# A minibinder on a bacterial HEPN domain-containing protein

The starting design is a 64-residue minibinder that lays a three-stranded sheet and part of a helix against a bacterial HEPN domain-containing protein.

Target sequence: MNKKVEPSVAEEWLKIARKDWQRIGRNLRAHDLEAGAFFLQQSLEKYLKAFLLSQEWKLRKIHELDALLDEALRHDPALEVFRDLCERVSGYYFAERYPPLGAFDLDPEDLREDLKAARSFVKTMFPDEKLGRS

Starting binder sequence: MKMTVLILERYPSEGYYMAMVAVRYETPKGKEKFRIYVLKVKESDTDEEVAEQVAEKIERFLAQ

Backbone model:
């Protein structure tokens, strides 16, 4: 019987989540708030998927942070405190993907606060995760 | 506090029902802000009920 030892899918998702996390800081240093916010959303989506896959969740095509959070609550109900963050950060995706629907301006203070909360969120899912300066 | 809420899209996603909602609001200090929320809603929620859900979240956020 031939069984292939596959790499941890959760570890693969962690690698790309970390890449997007580093892109947040690089874009903020370049004064590109919209790109920084976009990669914050991308990083959290991938961290959430990594967390779920580490809990033996089968990969599903869910992209909304709020829905991924509902899946994650089945494994760690304490994550509910990050609900509002998930709902807010999802909106950052559209700053990069659609023409503005009006005068959509990122407030740097809001992004800084969301990044601080996002750091706590990642540390709650992965207590040993080493997040670089951003 | 004055808010303008616009439901941009409501859609099913992998066993969930979602709303994408644009919000314009004013902080207590008079600063005008725009945000987009993406949240789970009930398919049976009216647009008014979805808007109320988002307004309540913003009011809680500003009360911190």
């Amino acid at each position: 019987m031939n069984k292939k030892v596959e790499p941890s899918v959760a570890e693969e998702w962690l690698k790309i989540a970390r890449k997007d996390w580093q892109r947040i800081g690089r874009n903020l240093r370049a004064h590109d708030l919209e790109a920084g916010a976009f990669f914050l959303q991308q990083s959290l989506e991938k961290y959430l998927k990594a967390f779920l896959l580490s809990q033996e969740w089968k990969l599903r095509k869910i992209h909304e942070l709020d829905a991924l959070l509902d899946e994650a609550l089945r494994h760690d109900p304490a994550l509910e405190v990050f609900r509002d963050l998930c709902e807010r950060v999802s909106g950052y995706y559209f700053a990069e993907r659609y023409p503005p629907l009006g005068a959509f301006d990122l407030d740097p203070e809001d992004l800084r606060e969301d990044l601080k909360a996002a750091r706590s969120f990642v540390k709650t899912m992965f207590p040993d995760e080493k997040l670089g300066r951003s | 506090m004055k808010m303008t809420v616009l439901i941009l899209e409501r859609y099913p996603s992998e066993g969930y029902y979602m709303a994408m909602v644009a919000v314009r609001y004013e902080t207590p200090k008079g600063k005008e802000k725009f945000r987009i929320y993406v949240l789970k809603v009930k398919e049976s929620d009216t647009d008014e009920e979805v808007a109320e859900q988002v307004a309540e979240k913003i009011e809680r956020f500003l009360a911190q």

All structures and outcomes described here are computed from a structural model, and although plausible, none has been measured.

The binder's third strand runs through the middle of the interface, where its V38 forms a backbone-to-backbone hydrogen bond with target E87. The first two strands gather around target E64. From the helix, binder K57 and R60 reach acidic side chains, while binder F61 rests against target R88.

## 1. S13->K

This substitution is predicted to be neutral, and the starting design is retained. On the first strand, binder S13 hydrogen-bonds to target E64, and lysine converts that link to a salt bridge. Nearby, binder E14 loses contact with target K61 and binder Y16 loses its hydrogen bond to target E71, which may offset the new charge pair.

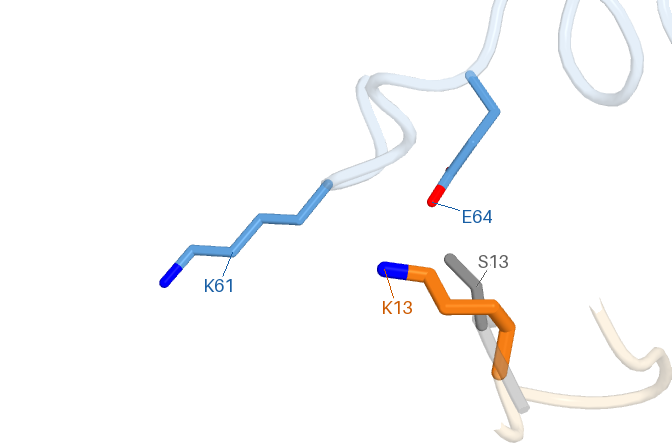
Binder S13->K beside target K61 and E64, with the old side chain gray, the new one orange and target residues blue. Only one of the repeated predictions is pictured each time, with dashes for its possible hydrogen bonds; the text goes by what most predictions agree on, which may be fewer bonds.

## 2. K33->L/L39->A

Predicted affinity falls relative to the starting design. Binder K33, on the third strand, forms salt bridges with target D107 and D110, whereas leucine only grazes target D105 and D110. Alanine at binder position 39 still touches target E87. The loss of charge pairing is a plausible cause, although the substitutions are not tested separately.

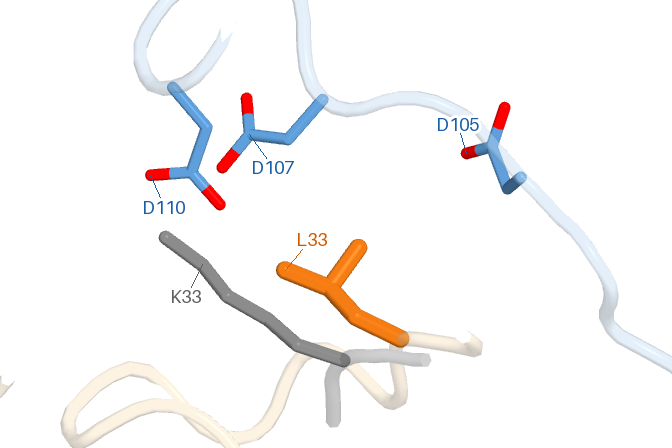
Binder K33->L with target D105, D107 and D110.

## 3. K31->N/R35->M

Predicted affinity is essentially unchanged, and the pair is set aside. Asparagine gives up the salt bridge from binder K31 to target D107. Further along the third strand, methionine stays against target R88 but lacks the links that binder R35 makes to target Y92 and D114. It also removes a positive charge from beside target R88, and that relief may balance the losses.

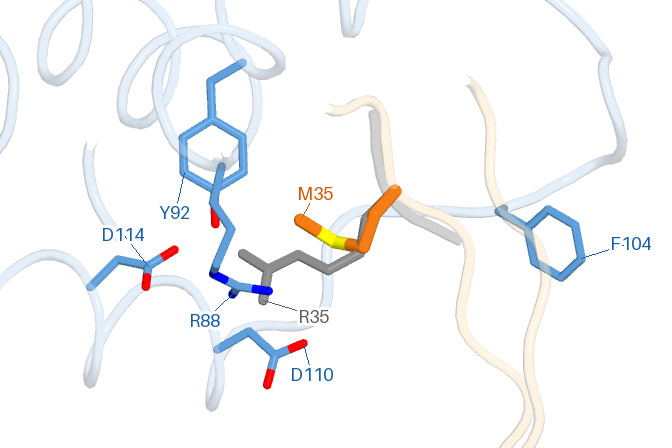
Binder R35->M among target R88, Y92, F104, D110 and D114.

## 4. M18->S

Predicted affinity rises, making this the best design so far. Binder M18, on the second strand, lies against target E64, which the shorter serine scarcely reaches. The neighbors adjust: binder Y16 moves its hydrogen bond from target E71 to E64, binder K40 meets target A67, and binder S13 and E14 lose their links to target E64 and K61, respectively. These exchanges do not clearly explain the gain.

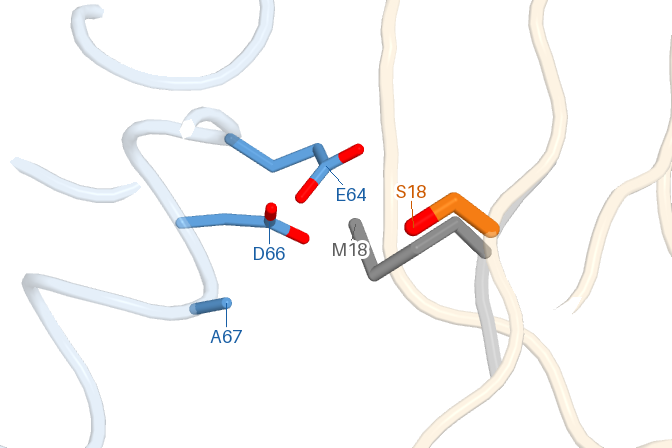
Binder M18->S near target E64, D66 and A67.

## 5. L8->G/F34->A

Compared with design 4, this pair is predicted to be deleterious. Binder L8 leans on target Y98 from the first strand, while glycine offers only a backbone hydrogen bond. On the third strand, binder F34 spans target L101 and F104, but alanine reaches only the latter. Reduced nonpolar burial may be responsible, and glycine may also destabilize the sheet.

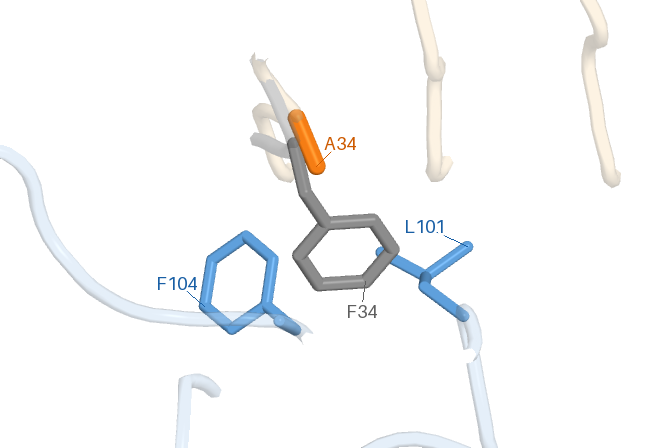
Binder F34->A opposite target L101 and F104.

## 6. F34->V

The substitution is predicted to be neutral, so design 4 stands. Like alanine, valine at binder position 34 keeps target F104 and loses L101. The aromatic ring therefore seems dispensable, which suggests that the previous decline comes from the glycine or from alanine being too small.

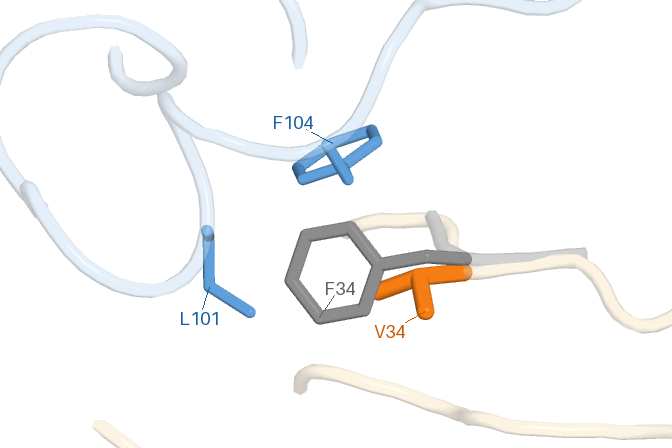
Binder F34->V beside target L101 and F104.

## 7. Y17->L/M20->I

Predicted affinity increases, and both second-strand substitutions are carried forward. Binder position 17 has no persistent target contact before or after, and isoleucine at position 20 meets target F94 and Y98 just as methionine does. The contacts leave the gain unexplained. A beta-branched residue may steady the strand, but neither substitution can be credited alone.

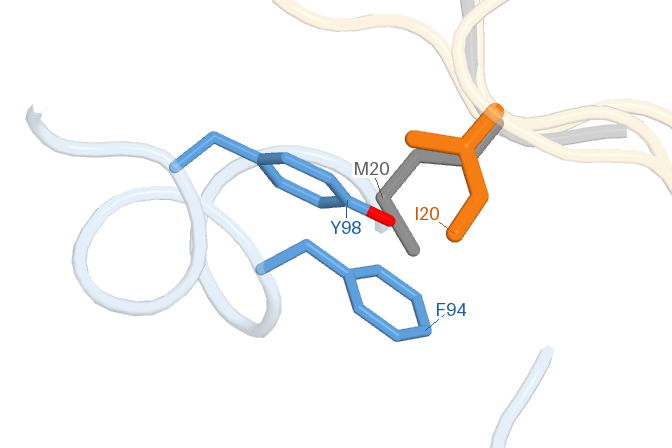
Binder M20->I with target F94 and Y98.

## 8. R35->Q

This substitution is predicted to be beneficial and gives the best design so far. Binder R35 hydrogen-bonds to target Y92 and pairs with target D114, at the price of sitting near the positive target R88. Glutamine surrenders those links and hydrogen-bonds to both the side chain and backbone of that arginine. Binder Y37 gains a hydrogen bond to it too, and binder F61 gains contact with target D110. Replacing repulsion with polar complementarity appears to be worth more than the lost salt bridge. Methionine, in design 3, cannot supply comparable hydrogen bonds.

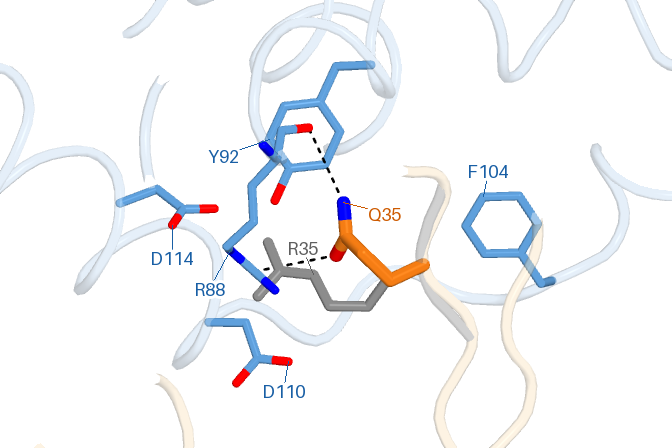
Binder R35->Q among target R88, Y92, F104, D110 and D114.

## 9. K57->Y/F61->Y

Predicted affinity falls sharply from that of design 8. On the helix, binder K57 trades salt bridges with target D84 and E87 for a tyrosine hydrogen bond to E87. Tyrosine at binder position 61 stays on target R88 and hydrogen-bonds to target D110, but loses E113. The hydroxyls apparently compensate poorly for what is lost, though each substitution's share is unknown.

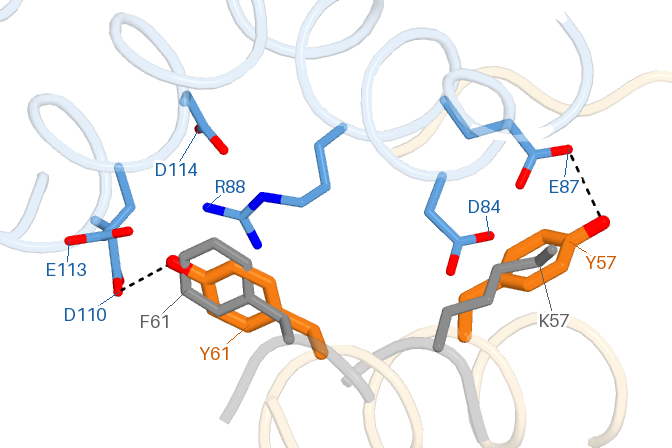
Binder K57->Y/F61->Y with target D84, E87, R88, D110, E113 and D114.

## 10. F61->N

Asparagine here is predicted to be strongly deleterious. The ring of binder F61 covers target R88, D110 and E113, while the small amide only brushes target D84 and R88. Binder Q35 also loses a hydrogen bond to target R88. Charged side chains offer methylene groups, and arginine a flat face, so a ring can suit this polar patch and may hold the arginine in position.

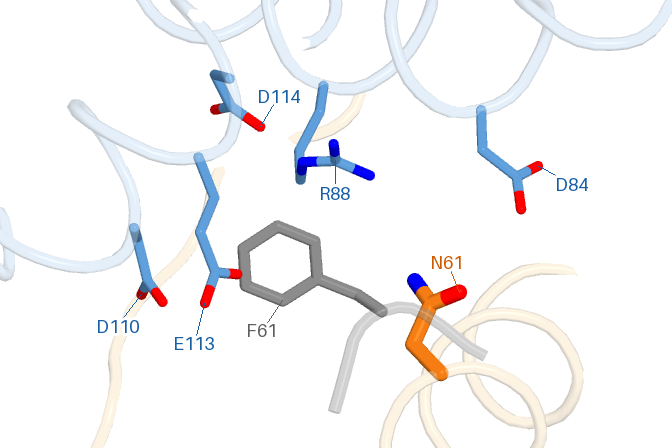
Binder F61->N near target D84, R88, D110, E113 and D114.

## 11. S18->M/F34->V

Predicted affinity rises over design 8, and this becomes the best design so far. Restored binder M18 rests on target E64 again, while binder V34 keeps target F104 and releases L101. Binder E14 regains a backbone hydrogen bond to target R60 and contact with target K61, and binder Y16 returns to target A67.

Valine alone is neutral in design 6, which might point to methionine, yet removing that methionine helps in design 4. The preference at binder position 18 probably depends on the surrounding sequence.

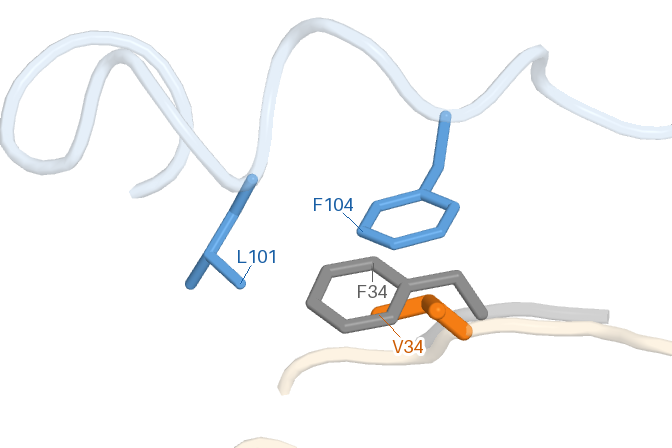
Binder F34->V facing target L101 and F104.

## 12. Y11->N/Q35->K

Predicted affinity decreases greatly against design 11. Binder Y11 lies against target E64 and hydrogen-bonds to it, whereas asparagine makes no lasting contact. Binder Y16 also loses its hold on target D70 and E71. Lysine at binder position 35 abandons target R88 for a salt bridge with target D110. Either change could be costly, and the new charge pair does not rescue the design.

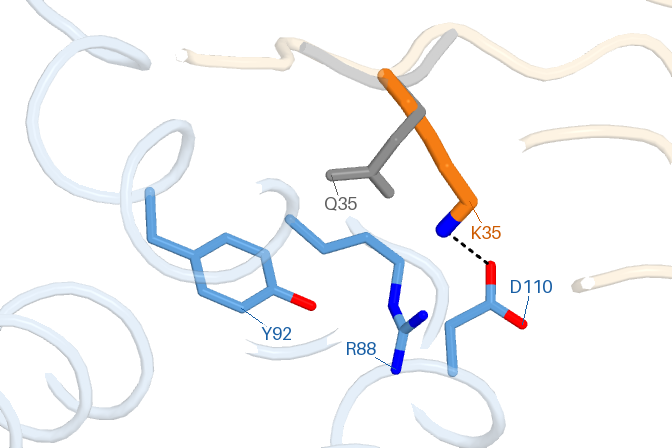
Binder Q35->K with target R88, Y92 and D110.

## 13. E59->K

This charge reversal is predicted to be neutral and is not kept. Neither side chain at this position on the binder's helix engages the target steadily. Although the target site is rich in acids, positive charge without a partner seems to add little.

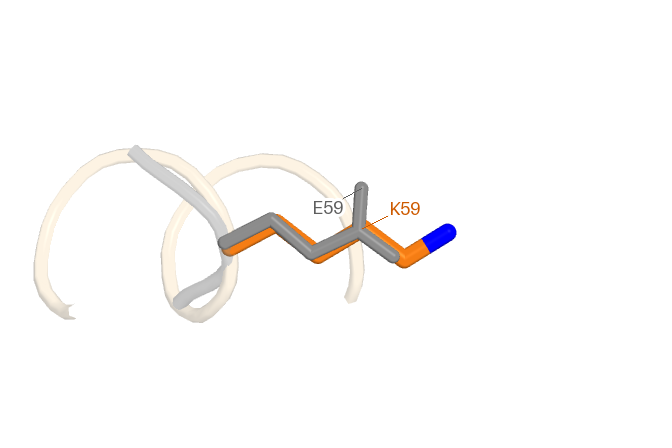
Binder E59->K, with no target residue close enough to be drawn.

## 14. F61->I

Predicted affinity decreases. Isoleucine makes only glancing contact with target R88 and misses target D110 and E113. Binder Q35 and Y37 lose their hydrogen bonds to that arginine, and binder K57 fits less closely against target D84. Hydrophobicity alone appears insufficient to replace the ring.

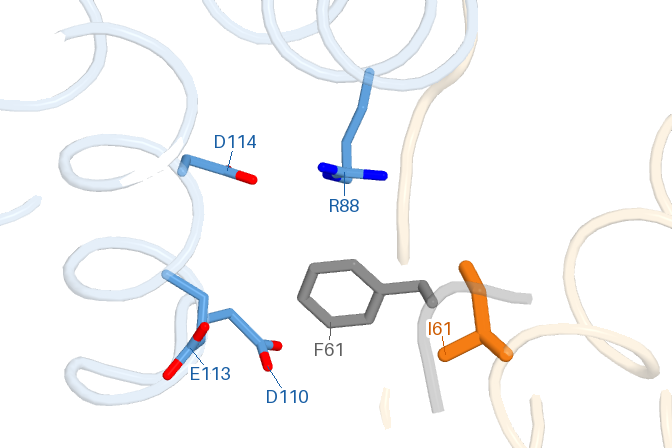
Binder F61->I beside target R88, D110, E113 and D114.

## 15. K40->Q/F61->L

Together these substitutions are predicted to be strongly deleterious. At binder position 40, on the third strand, glutamine preserves the backbone hydrogen bond to target D66 but replaces the salt bridge to target D70 with hydrogen bonds to both aspartates. Leucine at binder position 61 has no stable target contact, and binder Q35 and Y37 again lose their hydrogen bonds to target R88. The resemblance to design 14 implicates the missing ring, though the lost lysine may contribute.

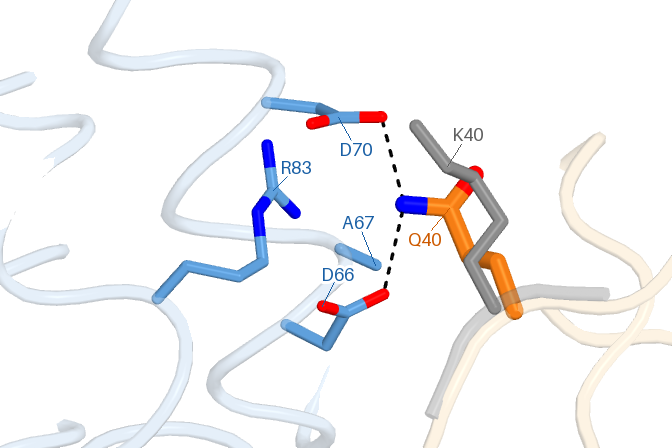
Binder K40->Q with target D66, A67, D70 and R83.

## 16. E9->M/Y37->Q

Predicted affinity falls with this pair. On the first strand, methionine cannot reproduce the hydrogen bond from binder E9 to target Y98. On the third, glutamine in place of binder Y37 keeps target E87 but lets go of R88, to which binder Q35 also stops hydrogen-bonding. The residues around that arginine seem to depend on one another, although the cost cannot be assigned to either substitution alone.

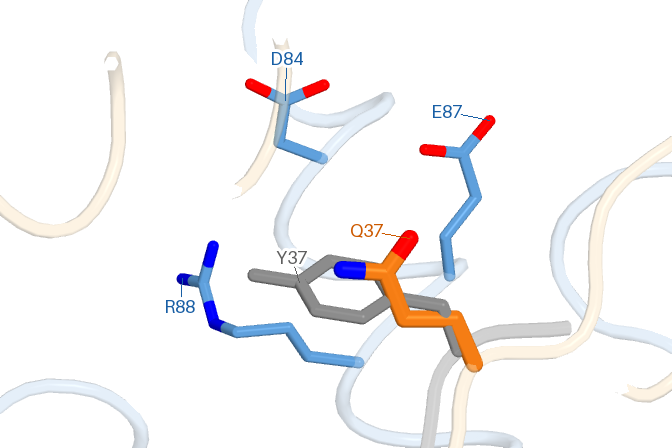
Binder Y37->Q near target D84, E87 and R88.

## 17. F61->M

Methionine brings a large decrease in predicted affinity. It keeps none of the contacts of binder F61 with target R88, D110 and E113. Binder Y37 loses its hydrogen bond to target R88, and binder K57 sits less snugly on target D84. A flexible nonpolar chain seems a poor substitute for a rigid, flat surface.

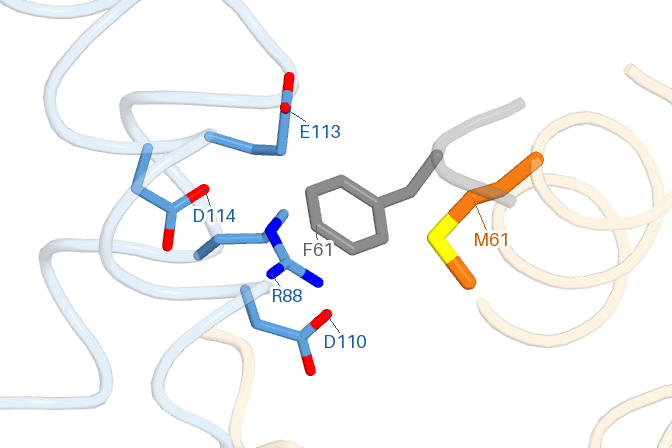
Binder F61->M with target R88, D110, E113 and D114.

## 18. S13->K/M18->N

The combination is predicted to be deleterious, leaving design 11 in place. Binder K13 forms a salt bridge where serine hydrogen-bonds to target E64, but binder N18 only skims target E64 and D66. In the adjoining loop, binder E14 loses target R60, K61 and I62. Since the lysine alone is neutral in design 1, asparagine or the pairing is the likelier cause. Smaller size is not a sufficient explanation, given the gain with serine in design 4.

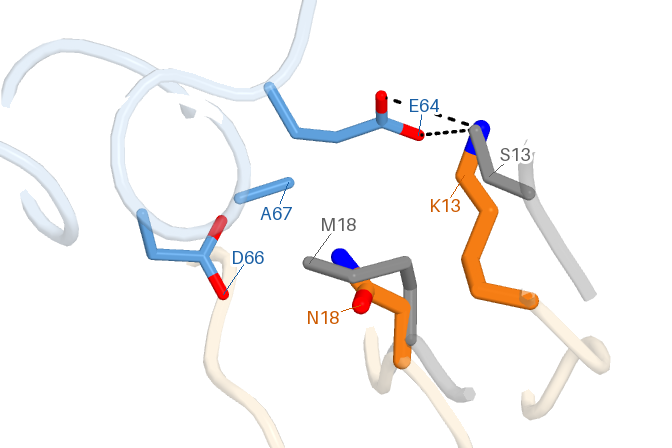
Binder S13->K/M18->N beside target E64, D66 and A67.

## The final design and what the target wants

Design 11 is the best overall, with a confidently modelled interface and predicted affinity far above that of the start. It carries Y17->L/M20->I/F34->V/R35->Q, with binder position 18 back at methionine.

Final binder sequence: MKMTVLILERYPSEGYLMAIVAVRYETPKGKEKVQIYVLKVKESDTDEEVAEQVAEKIERFLAQ

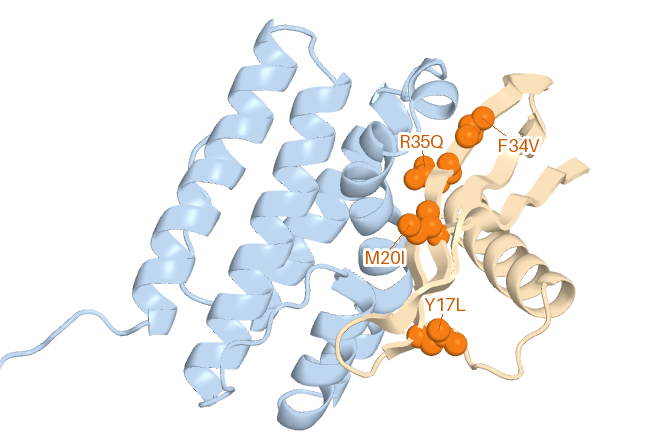
The whole final complex, with the target pale blue, the binder pale orange and side chains that differ from the start as orange spheres.

The predictions most clearly favor an uncharged cradle for target R88: phenylalanine at binder position 61, a hydrogen-bonding glutamine at 35 and, on less direct evidence, tyrosine at 37. They disfavor aliphatic or small polar replacements for the phenylalanine, and positive charge at binder position 35 seems best avoided even when it forms a salt bridge.

Around this center, the predictions favor keeping lysines where they meet target acids: binder K33 with target D107 and D110, binder K40 with target D70, and binder K57 with target D84 and E87. They also favor retaining binder Y11 at target E64, and binder L8 and E9 at target Y98. All of these preferences rest on paired substitutions and are less certain.

Against the target's nonpolar residues, modest beta-branched side chains suffice in the model, with binder I20 on target F94 and binder V34 on target F104. Binder position 18 suits methionine or serine according to context. Overall, the predictions favor preserving close fit and existing charge pairs, and avoiding substitutions that sacrifice them for an isolated new hydrogen bond.